# Tuning an antibody against a Brevundimonas Mrr-like protein

A loop glutamine is the landmark of this site: the starting antibody hydrogen-bonds to it from both chains. The target is a restriction system Mrr-like N-terminal domain-containing protein from Brevundimonas, possibly just one domain of it.

Target sequence: MPRGAIDYNRLQQADLTVVAMQIALEHGGAIQTAHLKDLMVQKYRPQGADAQLNANWQENFRQVVGNIISNRRRMQTSMFNLRYADKIRGGFRLTQLGRDFLETVPT

Starting Fv: VH: QVQLQQSGPELVKPGASVKISCKASGYTFTDSIMNWVKQRPGQGLEWIGRINIEDGDTNYSEKFKGKATLTADKSSSTAYMHLSSLTSVDSAVYFCARQDITSPYGLLMDYWGQGTSVTVSS VL: DILLTQSPAILSVSPGERVSLSCRASQSVVFYLHWYQQRTNGSPRPLIKYAKILDSGIPSRFSGSGSGTDFTLNINSVESEDIADYFCQQAVSDPYTFGAGTKLELK

A model of the two together, with the target as the first chain:
Amino acid sequence: MPRGAIDYNRLQQADLTVVAMQIALEHGGAIQTAHLKDLMVQKYRPQGADAQLNANWQENFRQVVGNIISNRRRMQTSMFNLRYADKIRGGFRLTQLGRDFLETVPT
Amino acid sequence: QVQLQQSGPELVKPGASVKISCKASGYTFTDSIMNWVKQRPGQGLEWIGRINIEDGDTNYSEKFKGKATLTADKSSSTAYMHLSSLTSVDSAVYFCARQDITSPYGLLMDYWGQGTSVTVSS
Amino acid sequence: DILLTQSPAILSVSPGERVSLSCRASQSVVFYLHWYQQRTNGSPRPLIKYAKILDSGIPSRFSGSGSGTDFTLNINSVESEDIADYFCQQAVSDPYTFGAGTKLELK
Repeated sequence: MPRGAIDYNRLQQADLTVVAMQIALEHGGAIQTAHLKDLMVQKYRPQGADAQLNANWQENFRQVVGNIISNRRRMQTSMFNLRYADKIRGGFRLTQLGRDFLETVPT
Repeated sequence: QVQLQQSGPELVKPGASVKISCKASGYTFTDSIMNWVKQRPGQGLEWIGRINIEDGDTNYSEKFKGKATLTADKSSSTAYMHLSSLTSVDSAVYFCARQDITSPYGLLMDYWGQGTSVTVSS
Repeated sequence: DILLTQSPAILSVSPGERVSLSCRASQSVVFYLHWYQQRTNGSPRPLIKYAKILDSGIPSRFSGSGSGTDFTLNINSVESEDIADYFCQQAVSDPYTFGAGTKLELK
């Protein structure tokens, strides 16, 4: 779910997983992890006073995005465990099932 | 046509163990995750854990670690839950419930077994 | 663990009435909330998946709404076969958790 002024320390990985898949879809259905991190940083970077309160924000946020892609914790909302995506060299590619799931997500 | 058929009621003494089976039919067993859920009278539903049938990976609720062990036999399309060191609080109905990971709704427990009653009595 | 609080605990209605059952989560579950019906001595069956999507074979008098932390199950015109317990369940993080349920009964 997109948000206006976003508190990046309170984002849930389940929200971020769907956003990551949506970004991959906008980029032809596949994306490299480094590119995904850059785009998500740009999308969620705190602005104004919030930027000054979160000095380590970018490092922490990039770690959160990396955890989504690594499937390290075997999260039940993992795009890989649900067969929504396949790992590729340096990133992931959506499956047709993942594209079908995104069609069910409210806008 | 999807059906989950569980083994019959168990009446056991404290300290015993039981192994509950859940036989799947009507779908490709390895395309699923099998969950187990406990229900005691007057208590809600409690998730015990799940097993990914394709690779055997398990996840347990912390409350049930050391109590429950989940396994599956692909050749017989049967999932199992072993409950150890039973006491009166383990008396409950236990359900298996599948997640279909070929569905875009893969987090739903879409089909449930009929339940297996376990009674621990002295 | 994510606590799901259902209200009311017991709902007594006449046939044909419209009812609303509430489920509130202690933290956001995004849209990963399912509603189940359980008749006496029966197994749970899904009614509403992913907050708002009617499961296959479920009568259209059932509907779901909400996202994040506040969710509602509606029954437009209660029928005698709807007498059951109704549970919400979150599927966003381990452990899966269920509400304590709402018992629907006839006056």

All structures and binding changes here come from computation, and none has been measured. H: and L: mark the antibody's heavy and light chains, while unprefixed residues belong to the target. Numbering is sequential along each chain.

The glutamine is Gln76, held by H:Arg50, L:Tyr96 and the backbones of L:Ala91 and L:Ser93. Heavy-chain carboxylates pair with the loop residues Arg74 and Arg83, and CDR-H3 lies against a helix bearing Leu97, Asp100, Phe101 and Thr104. Each variant is built on and compared with the reference, meaning the best design up to that point.

## 1. L:Y96N

This swap ranks higher and becomes the reference. In CDR-L3, L:Tyr96 both leans on Gln76 and hydrogen-bonds to it. Asparagine gives up the ring contact but retains a hydrogen bond, and L:Asp94 now bonds to Gln76 too. A compact amide plausibly leaves more room for polar partners to gather around the glutamine.

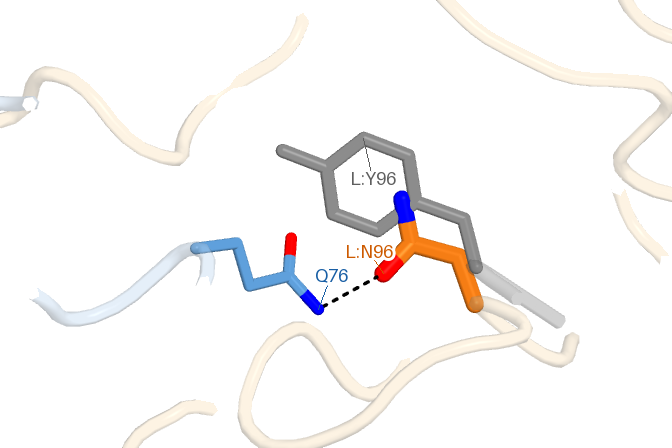
L:Y96N beside Gln76, with the old side chain in gray, the new one in orange and target residues in blue. Throughout, dashed lines are the polar contacts of just the one model drawn; the discussion ignores those that don't recur across predictions.

## 2. H:D31S and H:R50H

The pair is predicted to bind worse. Serine cannot reproduce the salt bridge from H:Asp31 in CDR-H1 to Arg83. In CDR-H2, H:Arg50 only grazes Gln76 in this reference, and the shorter histidine has no lasting contact. The L:Asp94 bond to Gln76 also disappears. Either swap could be responsible.

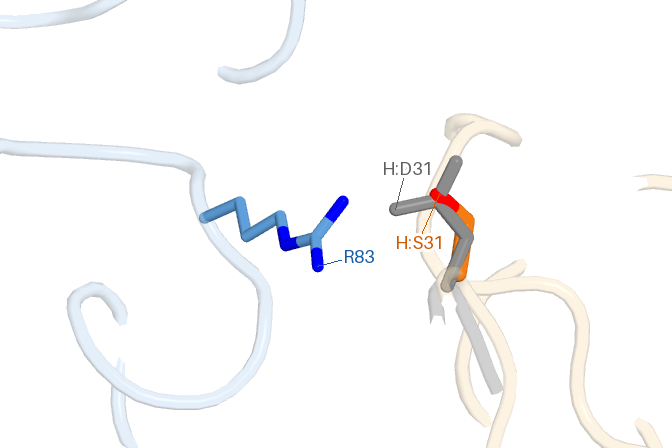
H:D31S and the target's Arg83.

## 3. H:T102L and H:L107I

These CDR-H3 swaps rank far lower. H:Thr102 just brushes Arg83 and Leu97, as does its replacement. H:Leu107 nestles against Gln76 and Leu82, whereas isoleucine keeps only a faint contact with Leu82.

The antibody shifts, bringing L:Phe31 against Val18 and L:Val92 against Thr77, but breaking the salt bridges of H:Asp31, H:Glu54 and H:Asp57. Isoleucine branches closer to the backbone and may fit poorly here, though its effect is not isolated.

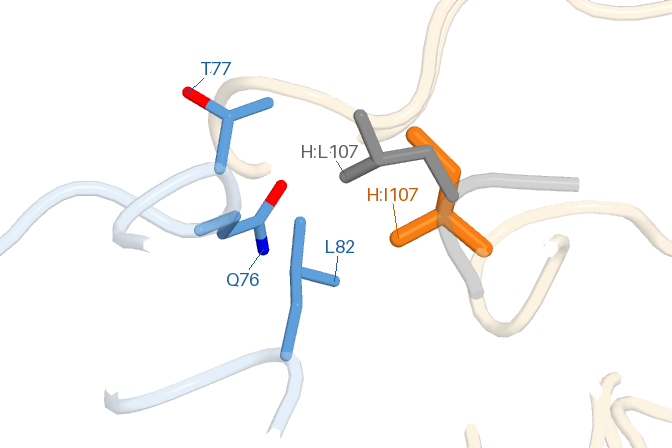
H:L107I with Gln76, Thr77 and Leu82.

## 4. H:P104Q and H:Y105E

The combination is computed to be strongly unfavorable. H:Pro104 sits against Leu97, Asp100 and Phe101, and its backbone hydrogen-bonds to Tyr84. Glutamine preserves all of this except the Leu97 contact. Next door, glutamate abandons the contact of H:Tyr105 with Thr104 and merely skims Tyr84. Losing proline's rigidity and putting a charge near a partly greasy surface are both plausible costs.

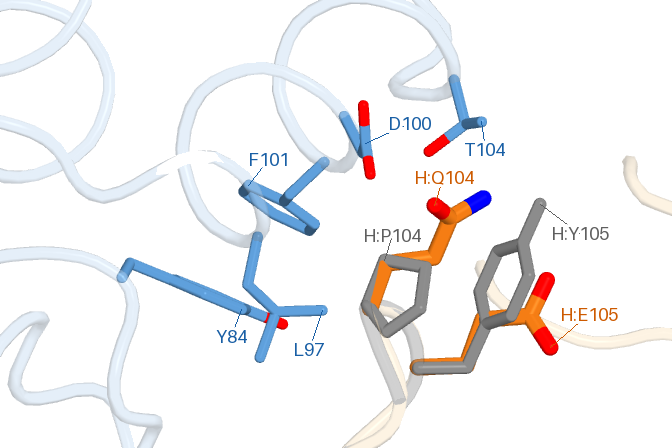
H:P104Q and H:Y105E with Tyr84, Leu97, Asp100, Phe101 and Thr104.

## 5. L:Y32H

Histidine at this CDR-L1 position ranks lower. L:Tyr32 rests against Thr77, and the smaller ring makes no persistent contact, which suggests that tyrosine's reach matters. The salt bridge from H:Asp57 to Arg74 is lost as well.

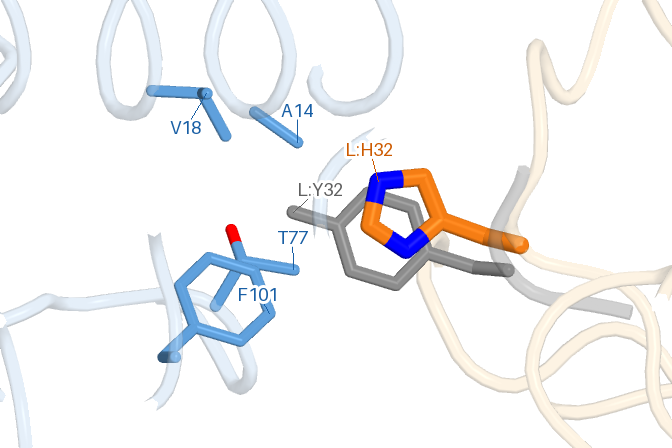
L:Y32H with Ala14, Val18, Thr77 and Phe101.

## 6. H:I101N

Predicted binding gets worse with this swap. H:Ile101 in CDR-H3 lies against Arg83, and so does asparagine, so the local contacts explain little. The hydrocarbon stretch of an arginine may prefer a less polar neighbor. Elsewhere, H:Asp57 again lets go of Arg74.

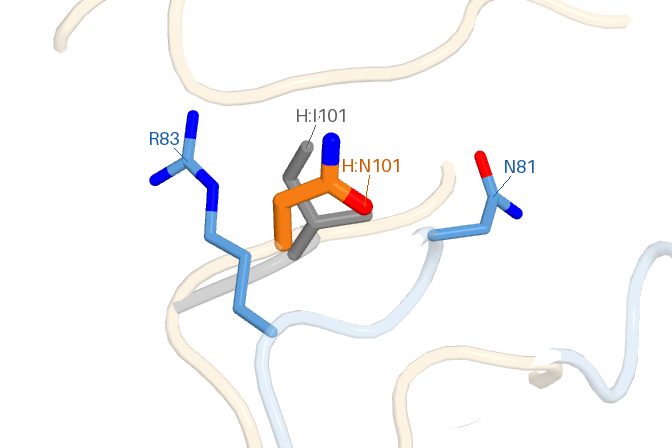
H:I101N near Asn81 and Arg83.

## 7. H:I101W and L:N96T

This variant ranks much lower. Tryptophan maintains the contact with Arg83, but threonine loses the hydrogen bond that L:Asn96 makes to Gln76. The L:Asp94 bond to Gln76 and the H:Asp57 bridge to Arg74 go too. Weaker support for the glutamine is a reasonable explanation, although tryptophan's bulk could contribute.

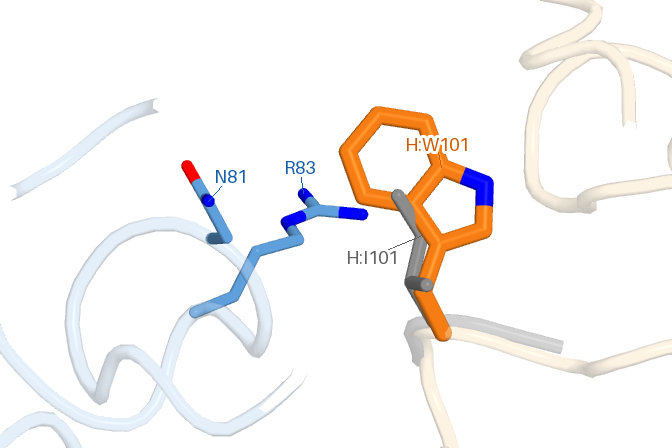
H:I101W near Asn81 and Arg83.

## 8. H:Y105V and H:G106D

Together, these swaps are predicted to bind far worse. In the reference, H:Tyr105 covers Thr104, while H:Gly106 passes lightly by Leu82 and Tyr84. The variant cannot be placed reliably on the target, so its contacts are unknown. Aspartate adds bulk and charge where there was no side chain, and valine removes a ring. Either might upset CDR-H3.

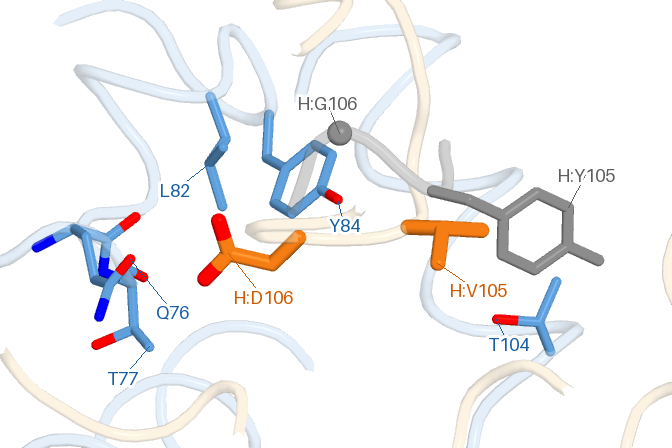
H:G106D and H:Y105V overlaid on the earlier design's pose, with Gln76, Thr77, Leu82, Tyr84 and Thr104.

## 9. H:I101Y and L:D94N

The ranking is essentially unchanged, and the reference stays. Tyrosine keeps the isoleucine's contact with Arg83 and extends to Leu82. Meanwhile, neutralizing L:Asp94 reduces its hydrogen bond with Gln76 to a glancing contact. A gain and a loss may cancel, or both effects may be small.

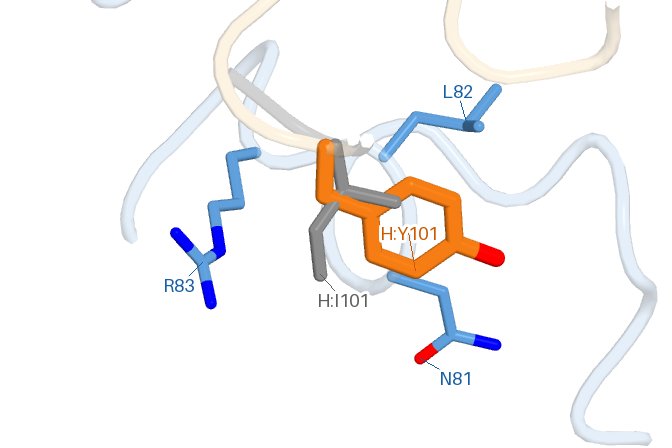
H:I101Y with Asn81, Leu82 and Arg83.

## 10. H:Y105H and L:V30I

This pair is computed to be favorable, and both swaps carry forward in the new reference. Where H:Tyr105 simply rests on Thr104, histidine forms a hydrogen bond, a natural match for a hydroxyl-bearing side chain. In CDR-L1, L:Val30 contacts Asp15, and the slightly longer isoleucine reaches Ala14 as well. Both changes look useful, but the credit cannot be divided.

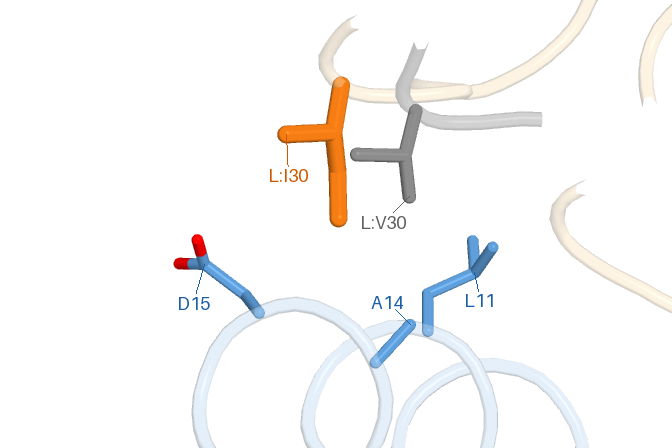
L:V30I with Leu11, Ala14 and Asp15.

## 11. H:D31Y and H:L107W

The variant falls far below the reference in rank. Tyrosine forfeits the H:Asp31 bridge to Arg83. Tryptophan retains leucine's contacts with Gln76 and Leu82 and adds a hydrogen bond to the Gln76 backbone. L:Tyr32 also meets Phe101, L:Tyr50 bonds to Tyr84, and the L:Val92 backbone bonds to Gln76.

However, H:Arg50, which hydrogen-bonds to and lies against Gln76 in this reference, loses both interactions, and H:His105 loses its bond to Thr104. The large indole may be rearranging the interface, with new contacts failing to repay the old.

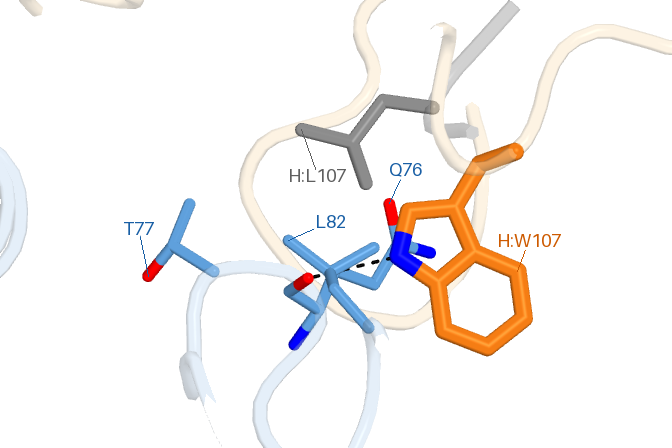
H:L107W with Gln76, Thr77 and Leu82.

## 12. L:Y50L

Leucine here is predicted to bind worse. L:Tyr50 in CDR-L2 sits against Phe101, while leucine contacts Pro106 instead. H:His105 settles closer against Thr104, evidently without making up the difference. The aromatic pairing with Phe101 appears to be worth more than a replacement aliphatic contact.

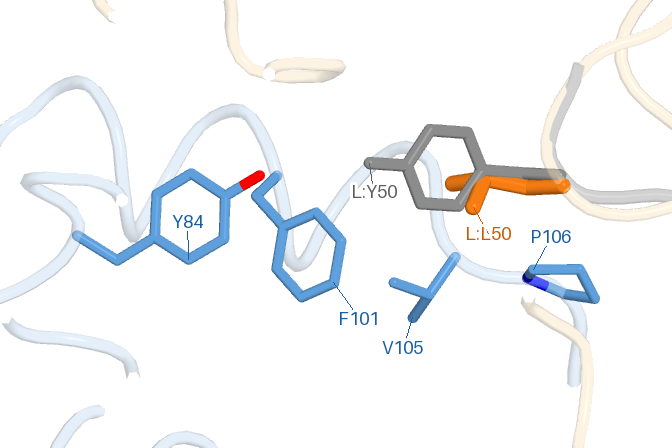
L:Y50L with Tyr84, Phe101, Val105 and Pro106.

## 13. H:D31E

This swap ranks about level with the reference and is not kept. Glutamate has the same charge, yet the salt bridge to Arg83 fades to a marginal contact. H:His105 gains packing against Thr104 and L:Tyr50 against Val105, while H:Arg50 loses its packing against Gln76. The bridge is apparently dispensable here, so its loss alone may not explain variants 2 and 11.

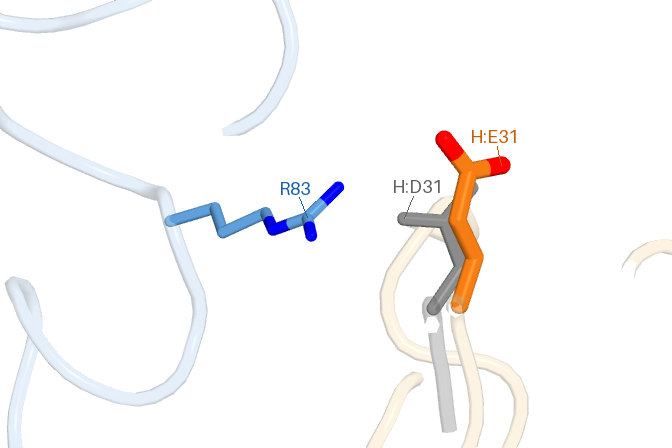
H:D31E and the target's Arg83.

## 14. L:S28G and L:Y50R

These swaps are computed to be unfavorable. Neither serine nor glycine at this CDR-L1 position holds a contact with the target. Arginine stays against Phe101, as L:Tyr50 does, and hydrogen-bonds to Thr104. But H:His105 loses its own bond to that threonine, L:Lys52 leaves Pro106, and L:Ile53 leaves Thr104. Arginine seems to compete with its neighbors, though a more flexible CDR-L1 could also matter.

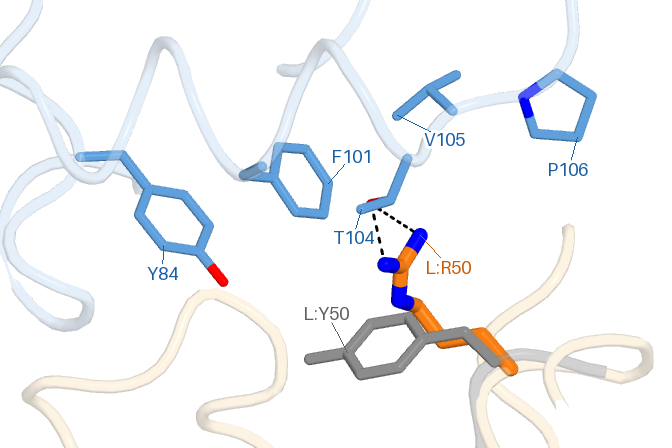
L:Y50R with Tyr84, Phe101, Thr104, Val105 and Pro106.

## 15. H:E54D

Predicted binding hardly moves, so the reference stands. H:Glu54 in CDR-H2 forms a salt bridge with Arg83, and the shorter aspartate makes no lasting contact. H:His105 gains packing against Thr104. That may compensate, or this bridge may contribute little on its own.

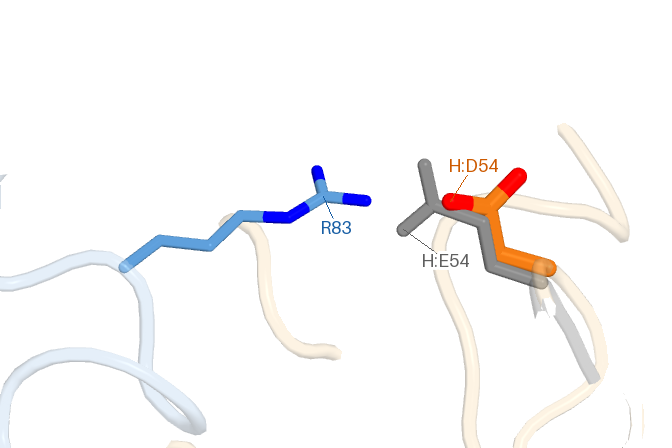
H:E54D and the target's Arg83.

## The resulting design

Variant 10 is the overall best. It carries L:Y96N, H:Y105H and L:V30I, ranks far higher than the start, and has a confidently predicted interface.

Final Fv: VH: QVQLQQSGPELVKPGASVKISCKASGYTFTDSIMNWVKQRPGQGLEWIGRINIEDGDTNYSEKFKGKATLTADKSSSTAYMHLSSLTSVDSAVYFCARQDITSPHGLLMDYWGQGTSVTVSS VL: DILLTQSPAILSVSPGERVSLSCRASQSVIFYLHWYQQRTNGSPRPLIKYAKILDSGIPSRFSGSGSGTDFTLNINSVESEDIADYFCQQAVSDPNTFGAGTKLELK

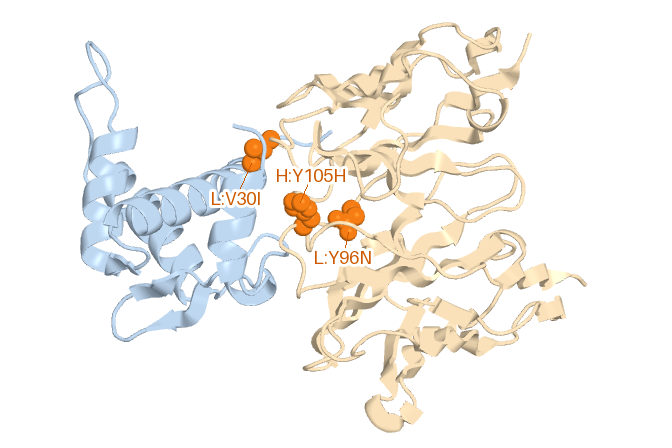
The whole final complex, with the target in pale blue, the antibody in pale orange and side chains that differ from the start as orange spheres.

## What this target wants

The predictions favor surrounding Gln76 with polar partners: L:Asn96, L:Asp94, H:Arg50 and the L:Ala91 backbone. Beside them, leucine at H:107 covers Gln76 and Leu82.

Around Phe101, they favor rings: H:Pro104, L:Tyr50 and L:Phe31, which also reaches Val105 and Pro106. L:Tyr32 suits Thr77. The preferred design also has a hydrogen-bonding histidine at H:105 for Thr104 and an isoleucine at L:30 for Ala14 and Asp15, though these are only tested together.

Carboxylates meet the arginines, with H:Asp55 and H:Asp57 at Arg74, and H:Asp31 and H:Glu54 at Arg83. Either Arg83 bridge can lapse with little predicted cost when the side chain stays acidic, whereas every variant that loses the H:Asp57 bridge ranks lower. H:101 is better served by isoleucine, or possibly tyrosine, than by asparagine.

The predictions argue against shrinking the light-chain tyrosines at 32 and 50, and against added contacts that displace existing ones. Be especially wary of replacing H:Pro104, H:Gly106 or H:Leu107: each such variant ranks far lower, although always with a second swap present.